# Shaping a nanobody against a Flavobacterium DUF4248 protein

The target is a DUF4248 domain-containing protein from Flavobacterium, possibly a single domain of it: MNTQEMELQTLPYSVNKKKLTALYVASGMTERQIRDGINTIIADNRKLPSDKPVNVQNIWNCEFMEFVDTYGLPKGYKK

The starting binder is a nanobody (VHH) of 113 residues: QVQLQESGGGLVQPGGSLRLSCAASGTTISDYNHGWYRQAPGKERELVASIFIGGSKIYAESVEGRFTISRDNVKNTLYLQMNSLKPEDTAMYYCRDGYHSSWGQGTQVTVSS

Here is the predicted structure of the unmutated complex.
């Protein structure tokens, strides 16, 4: 069996919450950590109330980039 | 060029408090997300706290309830108030400008009896 060497993949321009979770669970973050992080970023960016759930599934590119800047690139990816 | 200078580290007993400061130049701290990260010997650098443009804050689970990130936009300075310090908090602490990927020099925090 050959050694698994993986080329770095280019970071997608945008992701939804399902894709974000898949990227960062593979990097060792828990689903709760990912969800709390992206929801805080979305609420901050869109000025949503702090006392209500963040239910949107779409992530704007700037929100995704802010998540990447905060937590680092997901493993196996490059910009 | 962005320059970030941390200060306020030192030696403190368990249960003590410290306030870290990060003076910024070449950037406006209210324009981009900024955060505190730490690295203990033999460990990877980890997020401690981040503050976003709109003022929302994220904390690592291990420090939540004990640490508070804040900023003073007039002084262009980022702060980390650290209370109830534990030996596991011993690390070099760095501030970071997320957009420019700029790091300060670091300030050492040592929690020991």
């Amino acid at each position: 069996m050959n050694t698994q060497e993986m080329e770095l993949q280019t970071l997608p321009y945008s992701v939804n919450k399902k894709k974000l979770t898949a990227l960062y669970v593979a990097s060792g973050m828990t689903e709760r950590q990912i969800r709390d992080g992206i929801n805080t970023i979305i609420a901050d960016n869109r000025k949503l109330p702090s006392d209500k759930p963040v239910n949107v599934q779409n992530i704007w590119n700037c929100e995704f980039m802010e998540f990447v800047d905060t937590y680092g690139l997901p493993k196996g990816y490059k910009k | 060029q962005v320059q970030l200078q941390e200060s306020g580290g030192g030696l403190v007993q368990p249960g003590g408090s410290l306030r870290l400061s990060c003076a910024a130049s070449g950037t406006t701290i209210s324009d981009y997300n900024h955060g505190w990260y730490r690295q203990a010997p033999g460990k990877e650098r980890e997020l401690v706290a981040s503050i976003f443009i709109g003022g929302s804050k994220i904390y690592a689970e291990s420090v939540e309830g004990r640490f508070t990130i804040s900023r003073d936009n007039v002084k262009n300075t980022l702060y980390l108030q650290m209370n109830s310090l534990k030996p596991e908090d011993t690390a070099m602490y760095y501030c970071r400008d997320g957009y420019h990927s700029s790091w300060g020099q670091g300030t050492q925090v040592t929690v020991s009896s």

Every structure and outcome here is a computed prediction, and none comes from an assay. Residues are numbered sequentially along each chain, without an antibody numbering scheme.

The site is mostly helical and has two main parts. The nanobody's CDR2 loop lies along the target helix bearing Gly37, Thr40, Ile41 and Asp44. Binder Phe52 and Ile58 provide packing, while the backbones of Gly54, Gly55 and Ser56, together with the serine's hydroxyl, hydrogen bond to target Asp44.

The other part runs from target Glu66 to Tyr71. Binder Asn33 and Phe52 rest against target Glu66, and framework Leu47 covers target Thr70 and Tyr71. Framework Tyr37 hydrogen bonds to the backbone of target Thr70, and Arg96 of CDR3 to that of target Asp69.

All swaps are in the nanobody. Each variant is built from, and compared with, the best design so far, called the baseline.

## The loops facing target Asp44, Glu66 and Asp69

Asn33His with Arg96His is predicted to be very harmful. In the baseline, Asn33 lies against target Glu66 and Arg96 reaches the backbone of target Asp69. Histidine is shorter than arginine and mostly neutral, so it may lose both reach and attraction to this acidic patch. The variant has no reliable bound pose, so its contacts are unknown and this explanation is an inference.

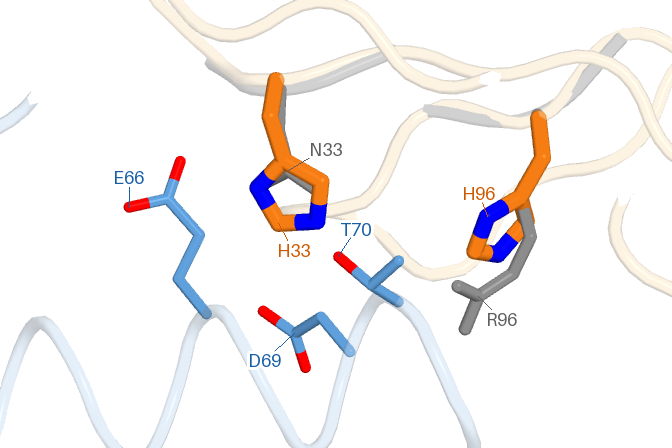
Asn33His and Arg96His laid onto the baseline pose, with old side chains in gray, new ones in orange and target Glu66, Asp69 and Thr70 in blue. These views use one predicted model apiece and draw its polar contacts as dashes; the text follows the consensus of the predictions, so the two can differ.

Pairing Ser56His with Arg96Tyr has a strongly negative predicted effect. The serine hydroxyl that bonds to target Asp44 and the arginine that bonds to target Asp69 both give way to rings, and no dependable complex emerges. Both parts of the site may be disturbed at once.

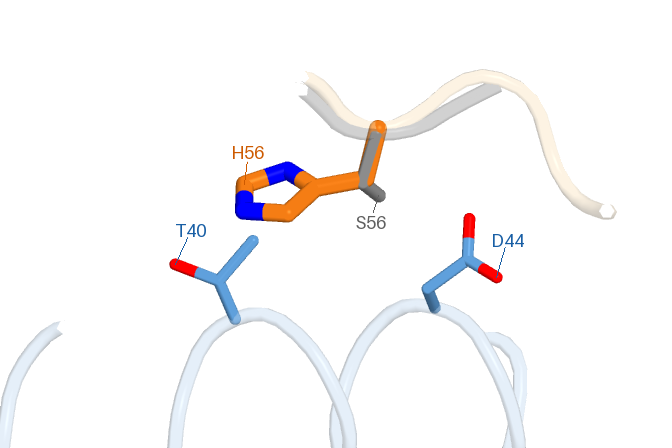
Ser56His overlaid on the baseline pose beside target Thr40 and Asp44.

Phe52Leu, Gly54Asn, Ser56Asn and Lys57Thr together are predicted to be very harmful. Lys57 only grazes target Thr40, but the other residues pack against the helix or bond to target Asp44. Glycine permits backbone turns that most residues resist, so the loop may change shape, although the uncertain pose cannot confirm this.

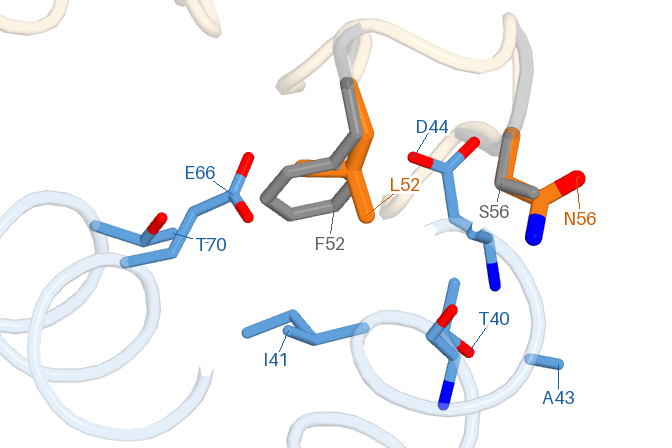
Phe52Leu and Ser56Asn on the baseline pose, near target Thr40, Ile41, Asp44 and Glu66.

For His34Met with Gly98Val, the predicted effect is positive. Gly98 hardly reaches target Asp69, whereas valine packs against it. Position 34 makes no lasting target contact before or after, and framework Glu64 gains a salt bridge to target Arg32. Valine plausibly fills a small gap, though methionine could contribute from within the nanobody.

This variant becomes the baseline. Its Phe52 lies on target Ile41 and Asp44, its Ile58 lies on target Thr40 and Tyr71, and its Asn33 only brushes target Glu66.

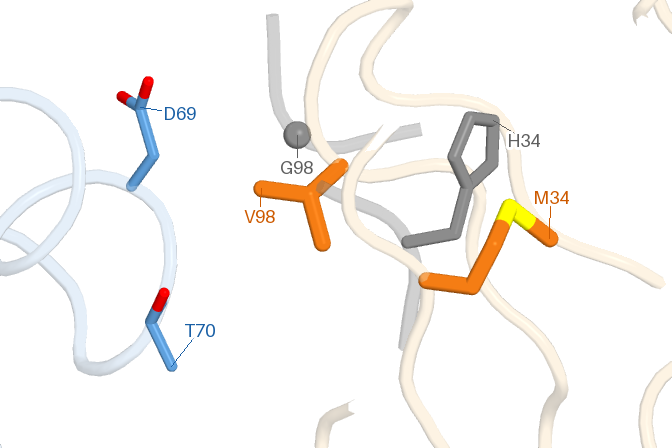
Gly98Val and His34Met, shown with target Asp69 and Thr70.

## CDR2 packing along the target helix

Ser50His plus Phe52Lys is predicted to be highly harmful. Ser50 skims target Thr70, while Phe52 covers target Ile41 and Asp44. The new side chains cannot be placed with confidence, but a charged lysine tip would probably be a poor partner for the nonpolar isoleucine.

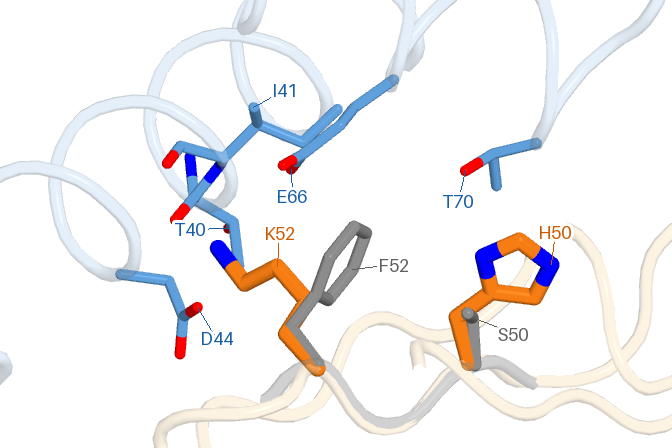
Phe52Lys and Ser50His superimposed on the baseline pose, with target Ile41, Asp44 and Thr70.

The predicted effect of Ser56Tyr, Ile58Leu, Arg96Phe and Val98Gly is strongly negative. These swaps remove the arginine and valine that engage target Asp69, put a large ring where serine meets target Asp44, and reshape the side chain beside target Thr40 and Tyr71. No clear pose results, and the blame cannot be divided.

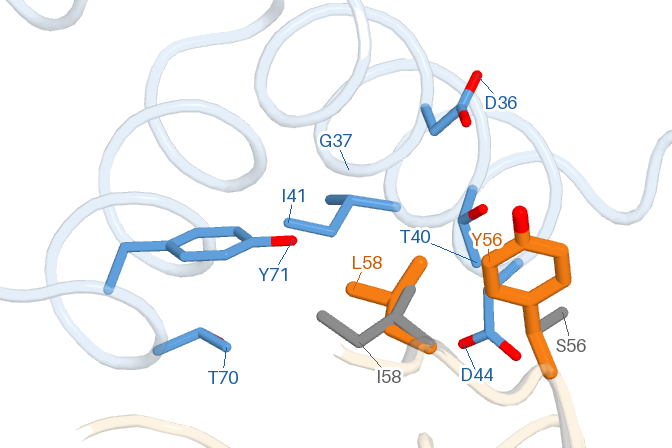
Ile58Leu and Ser56Tyr on the baseline pose, near target Gly37, Thr40, Asp44 and Tyr71.

A variant carrying Ile29Val, Asn33Thr, Phe52Leu and Gly54Asn is predicted to be very harmful. Ile29 and Asn33 make little or no contact in the baseline, whereas Phe52 packs on the helix and Gly54 bonds to target Asp44. Phe52Leu and Gly54Asn have now appeared together twice without a reliable pose, which does not tell us what either does alone.

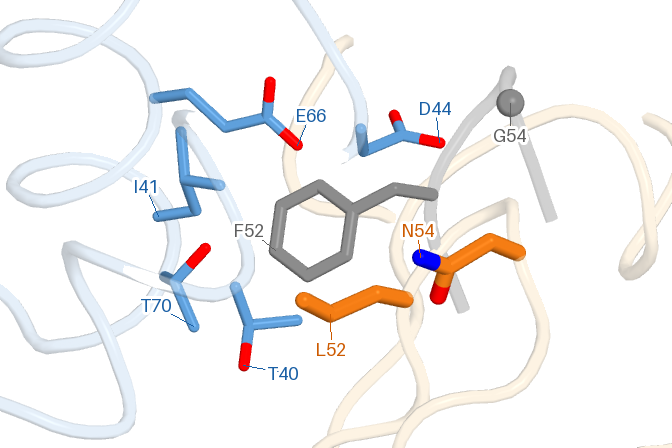
Phe52Leu and Gly54Asn with target Thr40, Ile41, Asp44, Glu66 and Thr70.

Combining Phe52Asn and Gly55Arg has a large negative predicted effect. Small, polar asparagine probably cannot replace the ring's packing on target Ile41. Arginine might also strain the turn where the Gly55 backbone meets target Asp44, but the modelled complex is too uncertain to show either change.

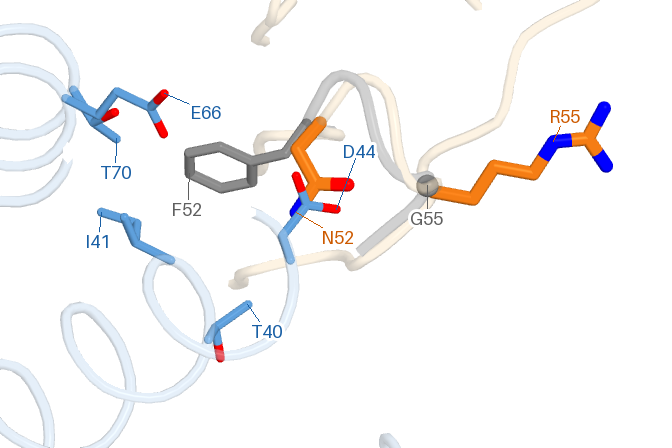
Phe52Asn and Gly55Arg laid over the baseline pose by target Thr40, Ile41 and Asp44.

## CDR3 and CDR1 at the acidic patch

Arg96Val with Val98Leu is predicted to be severely harmful. Valine cannot make arginine's side-chain hydrogen bond to the backbone of target Asp69, and leucine may fit less neatly than Val98 against that residue. Like every earlier variant that replaces Arg96, this one lacks a settled pose, though the arginine is never changed alone.

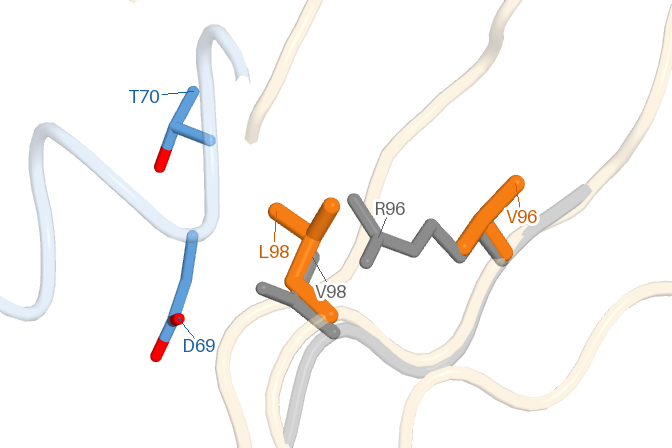
Val98Leu and Arg96Val on the baseline pose, facing target Asp69 and Thr70.

For Asn33Leu and Lys57Ser, the predicted effect is strongly negative. The original residues make only glancing contact with target Glu66 and Thr40, respectively, yet the variant has no trustworthy pose. The contacts do not explain a loss this large.

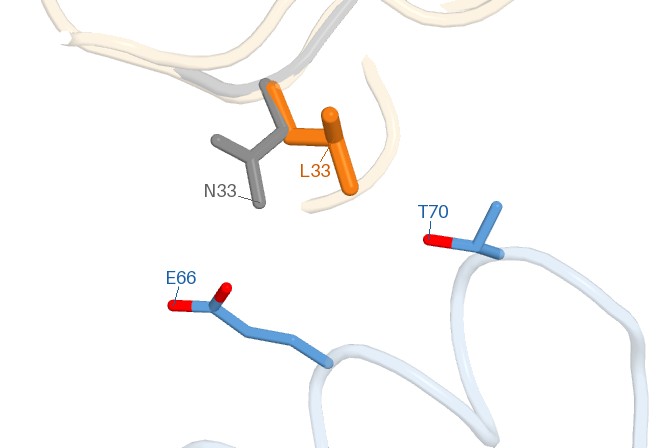
Asn33Leu overlaid on the baseline pose near target Glu66 and Thr70.

Asn33Met together with Gly54Glu is predicted to be very harmful. Asn33 sits lightly against target Glu66, and the Gly54 backbone bonds to target Asp44. The new contacts are unresolved, but a glutamate beside that aspartate would be expected to repel it.

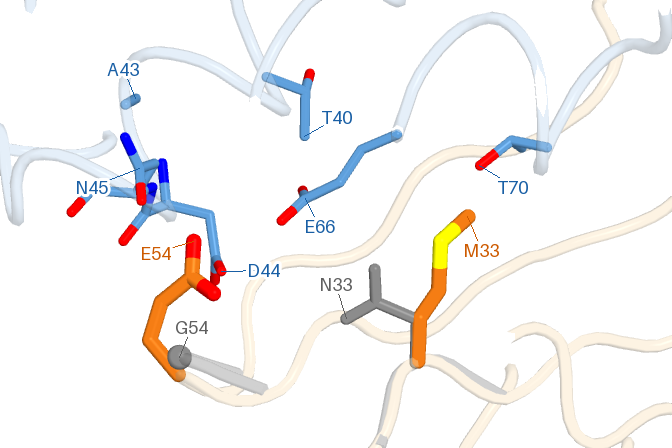
Gly54Glu and Asn33Met on the baseline pose, with target Asp44, Asn45 and Glu66.

Ser56Asn with Val98Leu has a strongly negative predicted effect. Both swaps keep the general chemistry while enlarging a side chain already in contact, the first with target Asp44 and the second with target Asp69. A poorer fit at either spot could explain why no convincing complex forms.

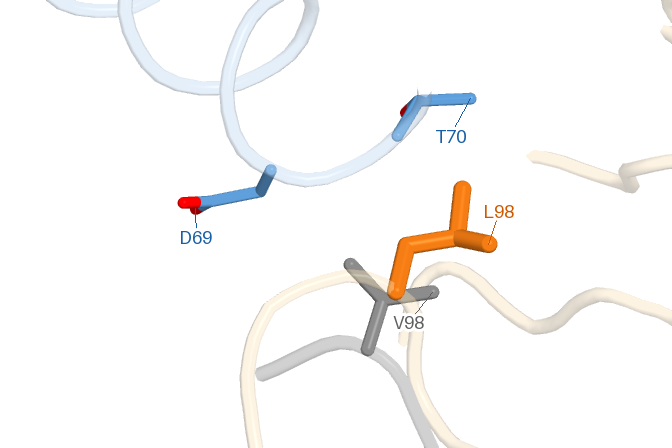
Val98Leu placed on the baseline pose beside target Asp69 and Thr70.

## The flanks of CDR2

The pair Ser50Thr and Ser56Arg is predicted to be highly harmful. Threonine adds a methyl group where Ser50 just reaches target Thr70, and arginine removes the hydroxyl that bonds to target Asp44. With no reliable pose, crowding at position 50 cannot be told apart from a cost at position 56.

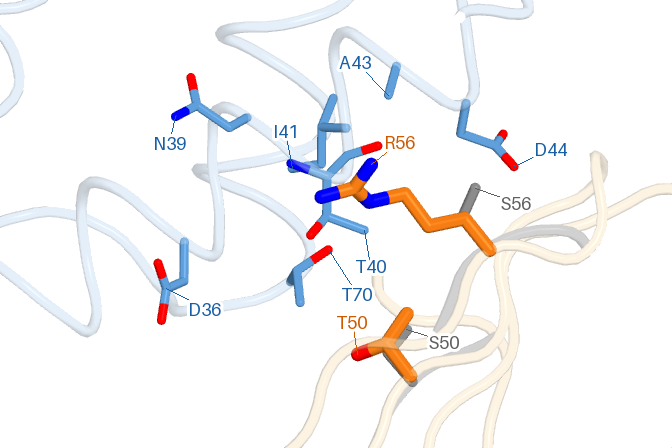
Ser56Arg and Ser50Thr superimposed on the baseline pose, near target Thr40, Ala43, Asp44 and Thr70.

Ser50Asp, Phe52Trp, Ile58Met and Val98Ile give a large negative predicted effect. They alter the packing on target Ile41, Thr40 and Asp69, and bring a negative charge close to target Thr70 in the acidic patch. Excess bulk and repulsion are both plausible, but the new arrangement is undetermined.

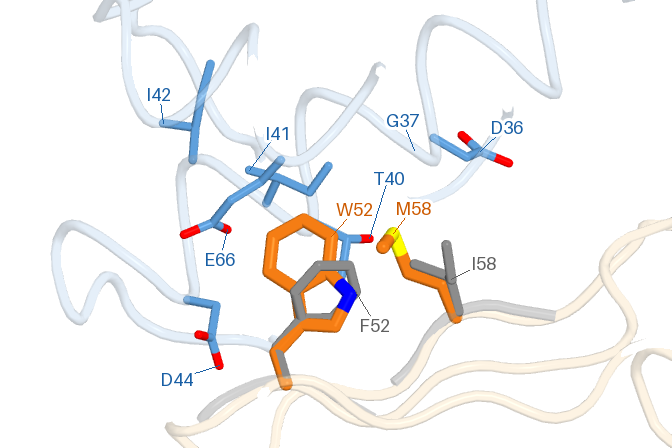
Phe52Trp and Ile58Met on the baseline pose, along target Gly37, Thr40, Ile41 and Asp44.

Ser50Gln with Gly55Asn is predicted to be very harmful. The baseline has a faint contact from Ser50 to target Thr70 and a backbone bond from Gly55 to target Asp44, while the variant has no dependable pose. Every replacement tried at position 50 is larger than serine, which suggests limited room, although each comes with other swaps.

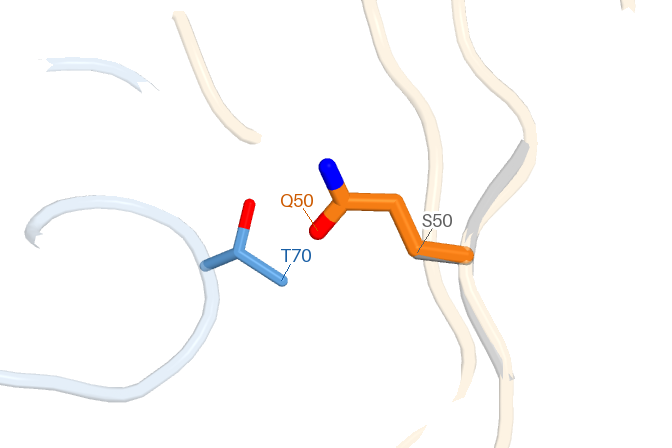
Ser50Gln laid onto the baseline pose next to target Thr70.

With Asn33His and Ile58Thr, the predicted effect is strongly negative. Asn33 scarcely meets target Glu66, but Ile58 lies against target Thr40 and Tyr71. Smaller, more polar threonine may cover that surface poorly, though its actual placement is uncertain.

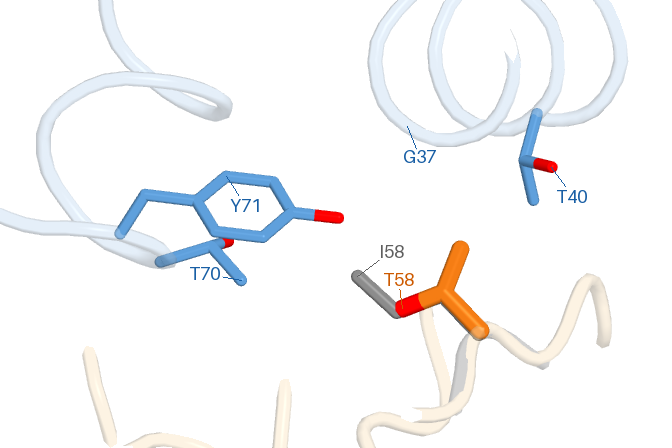
Ile58Thr on the baseline pose, among target Gly37, Thr40, Thr70 and Tyr71.

## The CDR2 tip around target Asp44

Ser56Gly plus Val98Leu is predicted to be severely harmful. Glycine gives up the serine's side-chain bond to target Asp44 and may loosen the loop. Leucine again replaces the valine against target Asp69, and since no variant carrying it finds a clear pose, it remains a suspect too.

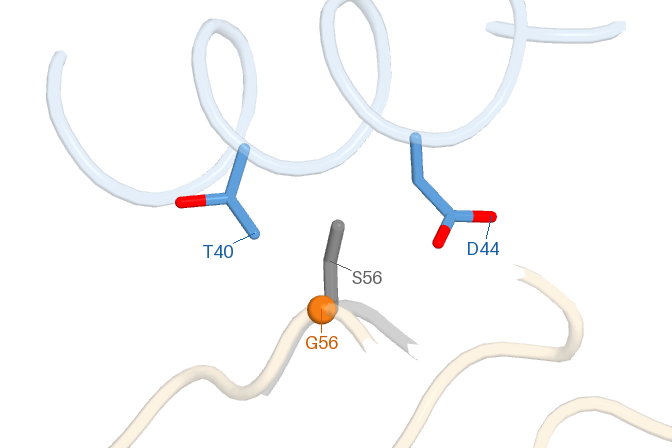
Ser56Gly overlaid on the baseline pose with target Thr40 and Asp44.

Ile53Arg plus Ser56Arg is predicted to be helpful. Ile53 only grazes target Asp44, whereas Arg53 hydrogen bonds to target Asn45 and forms a salt bridge with target Glu66. Arg56 loses the serine's side-chain bond to target Asp44 but keeps the backbone one. It stretches along target Thr40, Ala43 and Asp44 and bonds to the backbones of target Ala43 and Leu48. Binder Phe52 also regains packing on target Thr40.

Long, positive side chains seem to suit this acidic surface and its accessible backbone. Ser56Arg fares very badly alongside Ser50Thr, however, so its partner matters: Thr50 may be damaging, Arg53 may supply the benefit, or both. The two arginines pass into the new baseline.

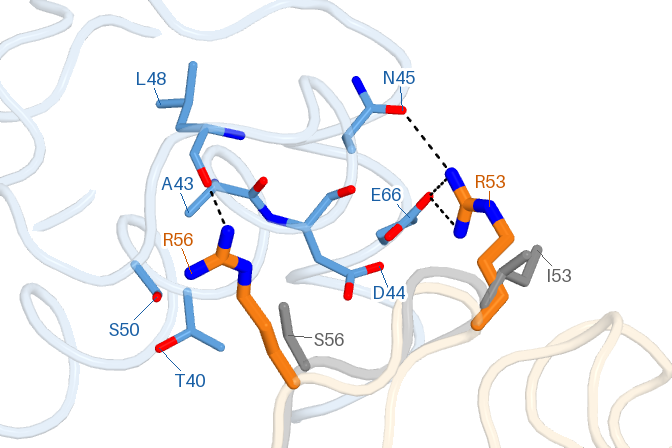
Ser56Arg and Ile53Arg with target Thr40, Ala43, Asp44, Asn45, Leu48 and Glu66.

The predicted effect of Phe52Leu, Arg53Lys, Gly54Arg and Gly55Asn is positive. Leu52 preserves the packing on target Thr40, Ile41 and Asp44, so an aromatic ring appears unnecessary here. Lys53 keeps the salt bridge to target Glu66 but drops the bond to target Asn45. Arg54 retains glycine's backbone bond to target Asp44, adds a bond to that residue's backbone, and packs against it and target Lys47, despite the lysine's like charge. Asn55 loses its backbone bond and only brushes target Asp44.

Elsewhere, framework Glu61 gains packing on target Thr30, while Arg56 loses its bond to target Ala43 and Ile58 its packing on target Tyr71. The added contacts may outweigh these losses, but no single swap can take the credit. Phe52Leu and Gly55Asn both occur in earlier rejected variants, a reminder that a poor combination does not condemn each member. All four swaps are kept.

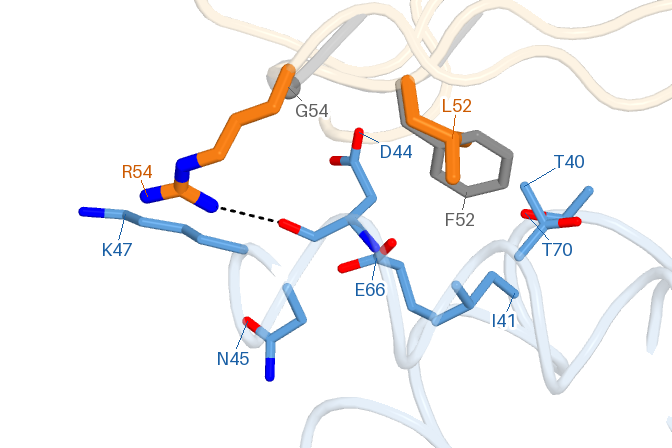
Phe52Leu and Gly54Arg beside target Thr40, Ile41, Asp44, Asn45 and Lys47.

## The whole interface

This last variant is the best overall, and the predicted effect of its accumulated swaps is strongly positive relative to the start. It carries His34Met, Phe52Leu, Ile53Lys, Gly54Arg, Gly55Asn, Ser56Arg and Gly98Val.

Its sequence is: QVQLQESGGGLVQPGGSLRLSCAASGTTISDYNMGWYRQAPGKERELVASILKRNRKIYAESVEGRFTISRDNVKNTLYLQMNSLKPEDTAMYYCRDVYHSSWGQGTQVTVSS

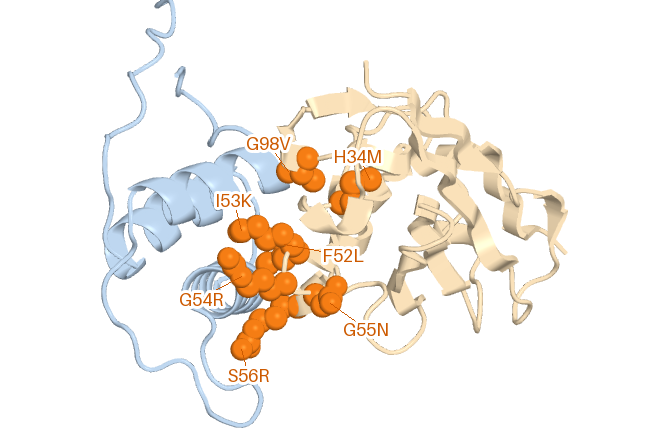
The final complex, with the target in pale blue, the binder in pale orange and side chains that differ from the start as orange spheres.

The predictions favor a CDR2 that holds target Asp44 through the backbone at positions 54 and 56, with nonpolar side chains at 52 and 58 against the helix. They favor long, positive residues around that core: lysine or arginine at 53 for target Glu66, and arginines at 54 and 56 to reach the target's backbone. At target Asp69, the preferred pairing is Arg96 for hydrogen bonding and a compact Val98 for packing. Binder Asn33 adds a hydrogen bond to target Glu66 in the final model. The framework contributes too, with Tyr37 and Leu47 at target Thr70 and Tyr71, and Glu61 and Glu64 forming salt bridges to target Arg32.

The predictions disfavor variants that replace binder Arg96, Asn33 or Ile58, enlarge Ser50 or Val98, make position 52 polar or very bulky, or put an acidic residue at 50 or 54. Because every variant changes several residues, these preferences are best read as applying to combinations, with the share of each position still an inference.